The site on this bacterial putative ATP-dependent zinc protease domain-containing protein posed a mixed chemical problem. Its strands and loops placed hydrophobic isoleucine and valine side chains among lysines, arginines and acidic residues, so a binder had to cover nonpolar surface without leaving buried charges unpaired.

Target sequence: MTSLDIIGRAEKVTFPSLRIRKVPAKIDTGADASSIWCSKSRIIKGELRCVLFGPASEHYSGDIVIFKKRDFDLTRVANSFGHKQLRYKVKIPMEVKGRTINATFTLTDRSTKLYPVLIGRSTLQGKFLVDVRRGSPLHEVESARRKRLKFEMKRIKKELKS

The binder was a nanobody (VHH) with this starting sequence: QVQLQESGGGLVQAGGSLRLSCKASGITVSIFSMTWYRQAPGKERELVALINRSGRINTVDSVKGRFTISRDNVQNTVYLEMNNLKPEDTAVYYCNAFDGINFNDYWGQGTQVTVSS

All structures and outcomes described here were predicted by a model, and none was measured experimentally. Each variant was compared with the parent sequence, meaning the best design up to that point. Numbering runs sequentially along each chain instead of following an antibody scheme, and residues belong to the binder unless marked as the target's.

## Variant 1: N52D

N52, in CDR2, rested against target D63 and hydrogen-bonded to the backbone of target I64. Replacing it with aspartate was predicted to weaken binding greatly. The model could no longer place the nanobody reliably. Aspartate has asparagine's shape but lacks its hydrogen-bond donor, and its negative charge was probably unwelcome beside target D63.

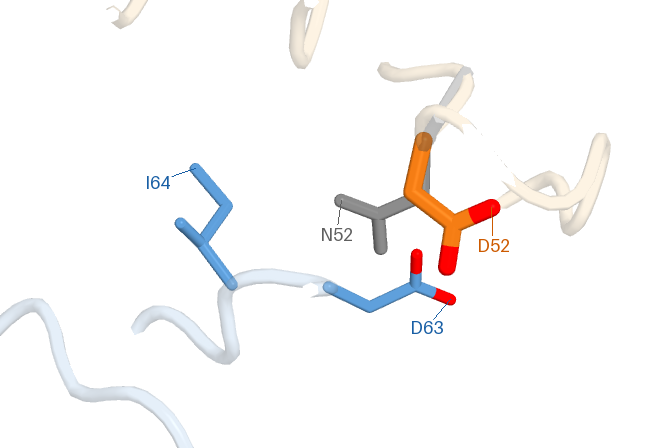
N52D is overlaid on the parent's pose beside target D63 and I64, with the old side chain gray, the new one orange and target residues blue. Only one of the repeated predictions is pictured each time, with dashes for its possible hydrogen bonds; the text counts only contacts that most of the models share.

## Variant 2: N52R+N102L

Arginine replaced N52, the partner of target D63 and I64, while leucine replaced CDR3 residue N102, which only grazed target K40 and R42. The modelled interface deteriorated sharply, and no dependable pose emerged. Arginine may have been too long for the space, although the damage could not be assigned to either replacement alone.

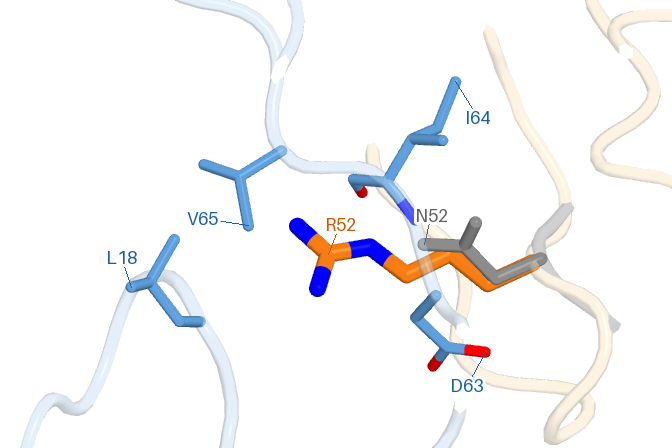
N52R is superimposed on the parent's pose near target L18, D63, I64 and V65.

## Variant 3: T35P

Proline replaced T35, a CDR1 residue with no consistent target contact. This variant was more likely to bind, by the model, and became the parent sequence.

P35 only brushed target I64 and I66, but contacts shifted elsewhere. E44 gained a salt bridge with target K69, L50 settled against target I64 and N96 hydrogen-bonded to target R49, while F103 lost its packing on target V51. The small nonpolar ring may therefore have acted indirectly, adjusting how the nanobody's face sat over the isoleucines.

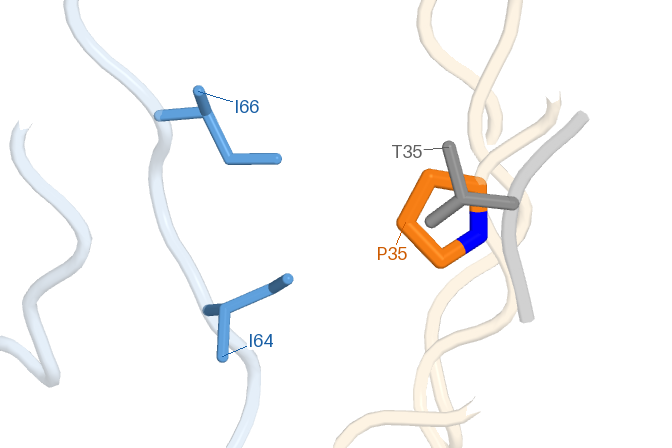
T35P is shown with target I64 and I66.

## Variant 4: R56K

In CDR2, R56 lay against target R19, hydrogen-bonded to target S61 and formed a salt bridge with target D63. With lysine in its place, predicted binding was much weaker.

K56 still touched target R19 and hydrogen-bonded to its backbone, but the links to target S61 and D63 disappeared, as did the packing of D105 on target I44. Keeping the positive charge did not preserve arginine's contacts, though whether those losses caused the decline was uncertain.

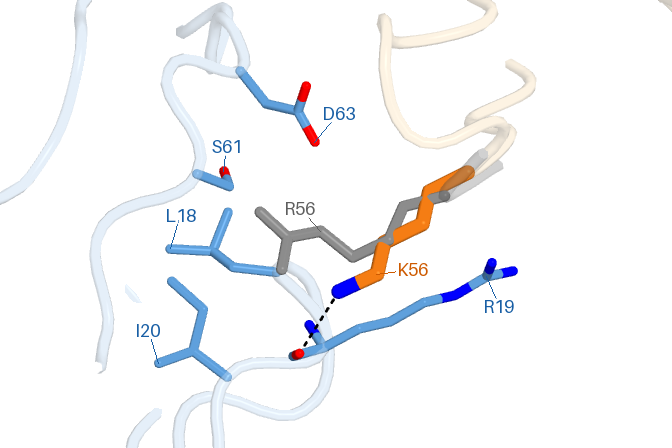
R56K appears among target L18, R19, I20, S61 and D63.

## Variant 5: G100P

G100, in CDR3, made glancing contact with target K40, V51, G62 and I64 before proline replaced it. The model judged the variant far less likely to bind and gave it no trustworthy pose. Proline restricts the backbone much more than glycine does, and this loop sequence may not have accommodated the restriction.

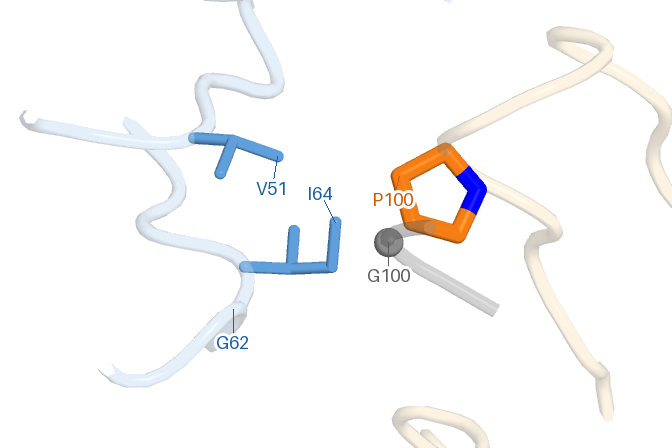
G100P is drawn beside target V51, G62 and I64.

## Variant 6: N52K

Lysine took the place of N52, which touched target D63 and bonded to the target I64 backbone. A large loss of predicted binding followed, with no convincing placement of the binder. A positive charge near an aspartate can look attractive, but lysine's long chain probably could not reproduce the short-range backbone bond.

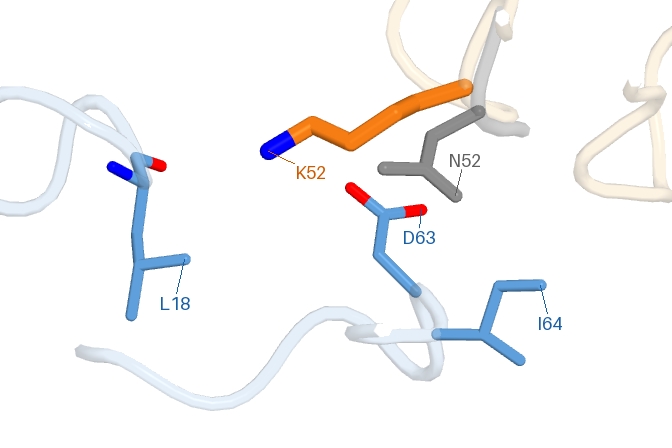
N52K is laid over the parent's pose next to target D63 and I64.

## Variant 7: N52T

The same asparagine, set against target D63 and I64, was exchanged for threonine. The modelled interface deteriorated severely, leaving the pose uncertain. Threonine is small, neutral and polar, so those properties were apparently insufficient. Its branched side chain likely held the hydroxyl short of where the amide had reached.

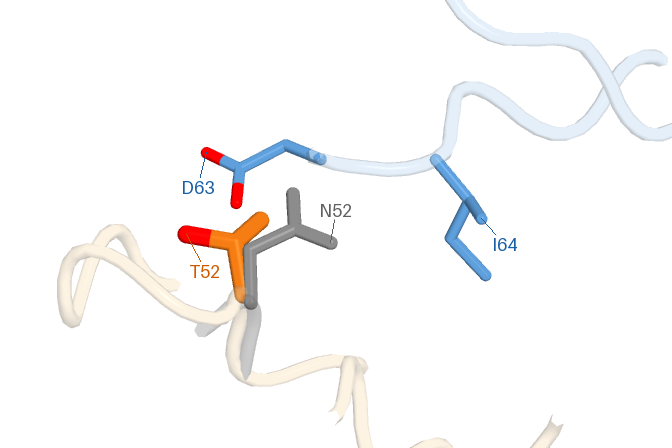
N52T is mapped onto the parent's pose with target D63 and I64.

## Variant 8: I101D+F103M

Two CDR3 residues changed together. The backbone of I101 had hydrogen-bonded to target K40, while F103 lay along target K40, S41 and R42 and made a backbone hydrogen bond to the last. The pair of replacements was predicted to strengthen binding, and both joined T35P in the parent sequence.

D101 and M103 kept those contacts. Elsewhere, L50 left target I64, R56 lost its bond to target S61, and D105 lost a salt bridge with target R49, so the contacts did not explain the gain. Aspartate might have complemented this basic strand, and flexible methionine might have fitted it better, but this variant could not separate the effects.

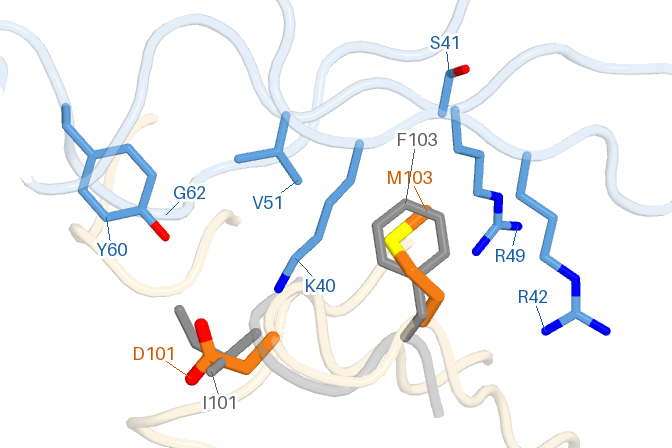
I101D+F103M is shown with target K40, S41, R42, R49, V51, Y60 and G62.

## Variant 9: N52Y

N52 still contacted target D63 and the target I64 backbone when tyrosine replaced it. By the model, binding became far less likely. No reliable arrangement was found, plausibly because the bulky ring could not supply the amide's closely placed hydrogen bond.

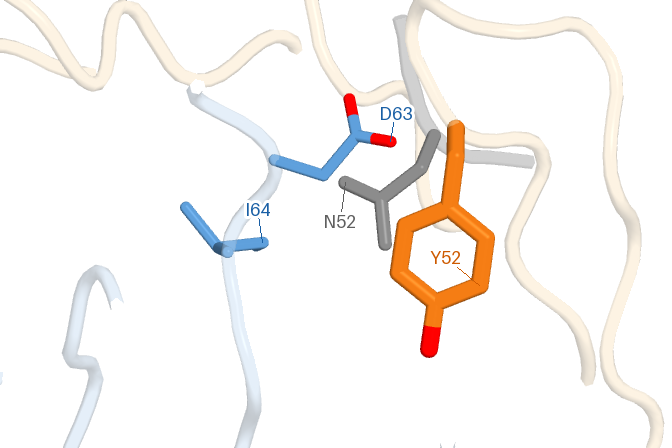
N52Y is pictured next to target D63 and I64.

## Variant 10: R56Q

Glutamine replaced R56, whose contact in this parent was the salt bridge with target D63. Predicted binding was essentially unchanged, and the parent sequence kept arginine.

Q56 leaned on target R19, and N58 lost a hydrogen bond to the backbone of target S17. The salt bridge thus seemed dispensable here, which made its loss an incomplete explanation for R56K. The two variants had different parents, and their contacts left the contrast unresolved.

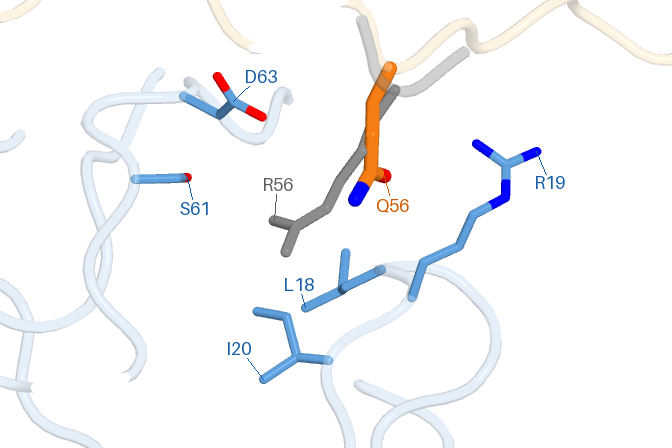
R56Q is displayed with target L18, R19, I20, S61 and D63.

## Variant 11: G100D

Aspartate was introduced at G100, which lightly touched target K40, V51 and I64. The replacement was predicted to weaken binding drastically, and the model did not settle on a pose. Despite the nearby lysine, a carboxylate probably paid a high price for shedding water beside target V51 and I64.

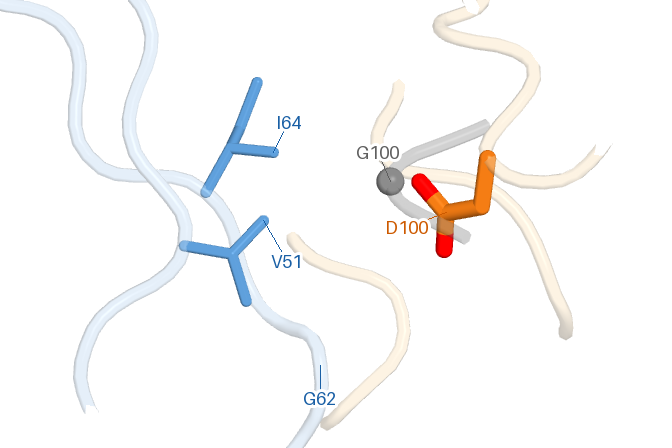
G100D is overlaid on the parent's pose near target V51, G62 and I64.

## Variant 12: F98L

F98, in CDR3, nestled against target I44, R49 and I64. When leucine replaced it, the modelled interface deteriorated greatly.

L98 reached target R49 and I64 but not target I44, and L47 lost contact with target I66. New hydrogen bonds from R56 to target S61 and from N104 to target R42 did not compensate, nor did M103 meeting target R49. The broad aromatic ring was probably needed to span both isoleucines.

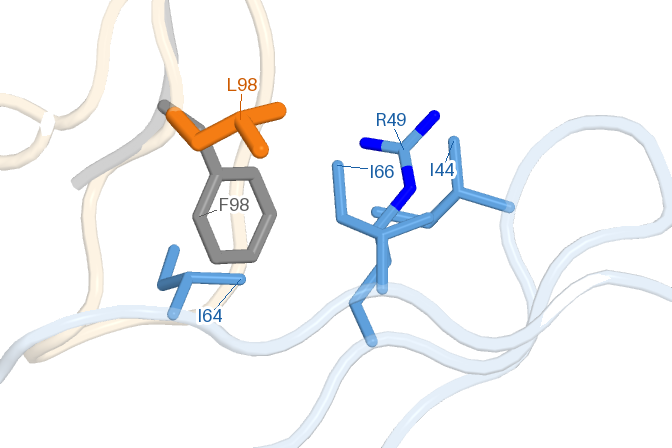
F98L is seen among target I44, R49, I64 and I66.

## Variant 13: M103F

Phenylalanine returned in place of M103, which ran along target K40, S41 and R42 and made a backbone hydrogen bond to the arginine. The model rated this variant less likely to bind, so methionine stayed.

F103 retained only the packing on target K40, although D105 regained its salt bridge with target R49. This reversal isolated a benefit of methionine when D101 was present, perhaps because a flexible side chain let the loop lie closer to the strand.

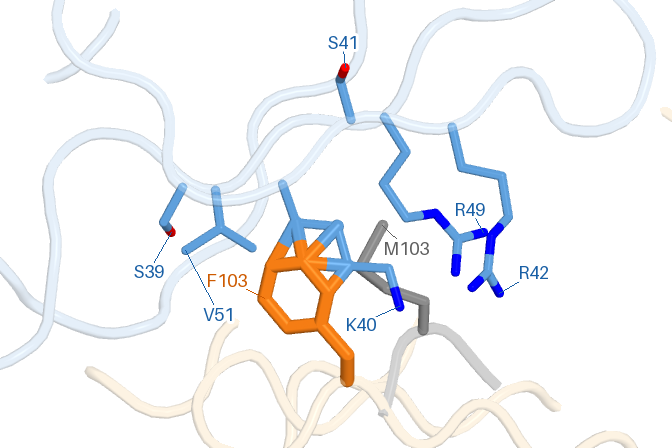
M103F is shown beside target S39, K40, S41, R42, R49 and V51.

## Variant 14: S54N

S54, in CDR2, hydrogen-bonded to target D63 through both its backbone and its side chain. Asparagine at this position weakened predicted binding by a wide margin. The complex had no well-defined pose, suggesting that the longer amide could not copy serine's compact grip on the aspartate.

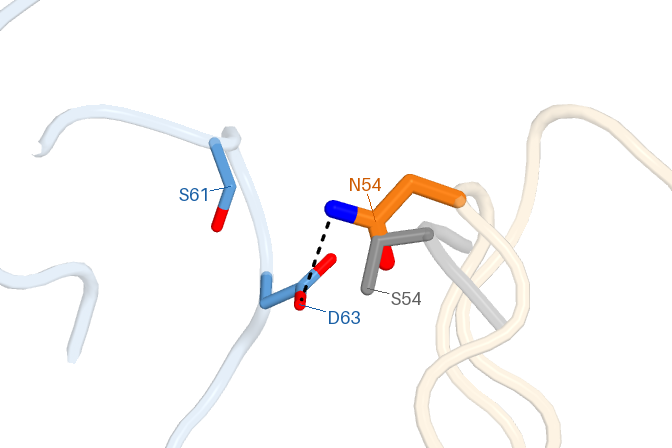
S54N is drawn with target S61 and D63.

## Variant 15: G100P

Proline again replaced G100, which now skimmed target K40, V51 and I64. The modelled interface improved, and the replacement was carried forward.

P100 gained a backbone hydrogen bond to target K40. The same replacement had been strongly disfavored in variant 5, whose parent differed only in lacking I101D+F103M. Those neighbors may have favored a loop shape that proline could stabilize, showing how a replacement's effect can depend on the surrounding sequence.

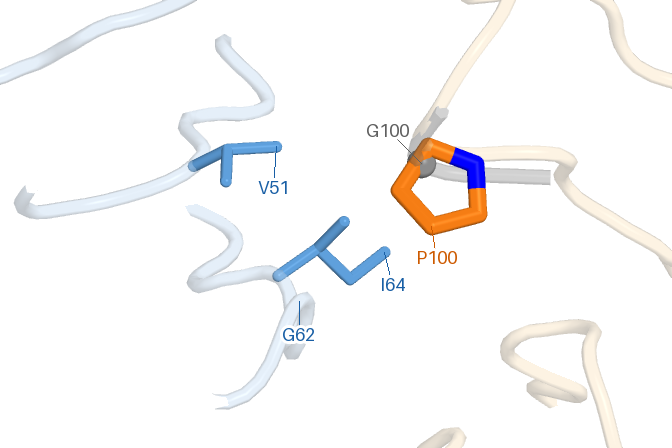
G100P appears with target V51, G62 and I64.

## The resulting design

Variant 15, carrying T35P+G100P+I101D+F103M, was the best overall and was far more likely to bind, by the model, than the starting nanobody. Its interface was predicted with confidence.

Final sequence: QVQLQESGGGLVQAGGSLRLSCKASGITVSIFSMPWYRQAPGKERELVALINRSGRINTVDSVKGRFTISRDNVQNTVYLEMNNLKPEDTAVYYCNAFDPDNMNDYWGQGTQVTVSS

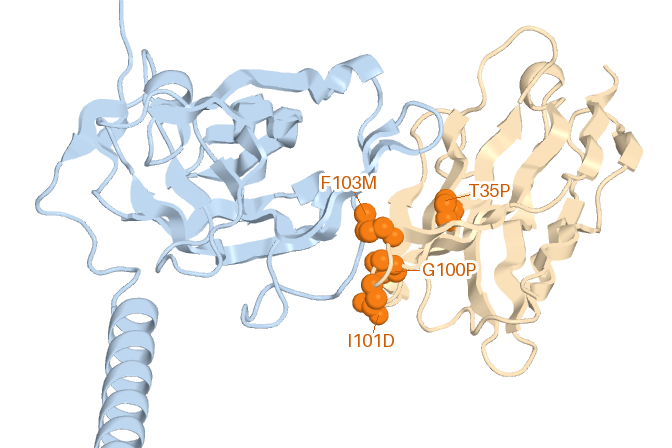
The whole final complex shows the target in pale blue, the binder in pale orange and the side chains changed from the start as orange spheres.

## What the predictions favored

Around target D63 and I64, the predictions favored short, precisely placed polar groups: asparagine at binder position 52 and serine at 54. Position 56 accepted arginine or glutamine. At the hydrophobic patch, they favored aromatic F98 across target I44, R49 and I64, with proline nearby at 35. Along target K40 to R42, they preferred P100, D101 and flexible M103 together, all making backbone hydrogen bonds. Framework residues also contributed contacts, including Y37 with target E47 and R49, L47 with target I66 and W107 with target K45, but these were never varied.

The predictions argued against replacing N52, enlarging S54, or placing lysine at 56, leucine at 98 or aspartate at 100. They supported proline at 100 only alongside D101 and M103. Overall, they favored exact fit and backbone hydrogen bonding over simply setting an opposite charge beside a charged target residue.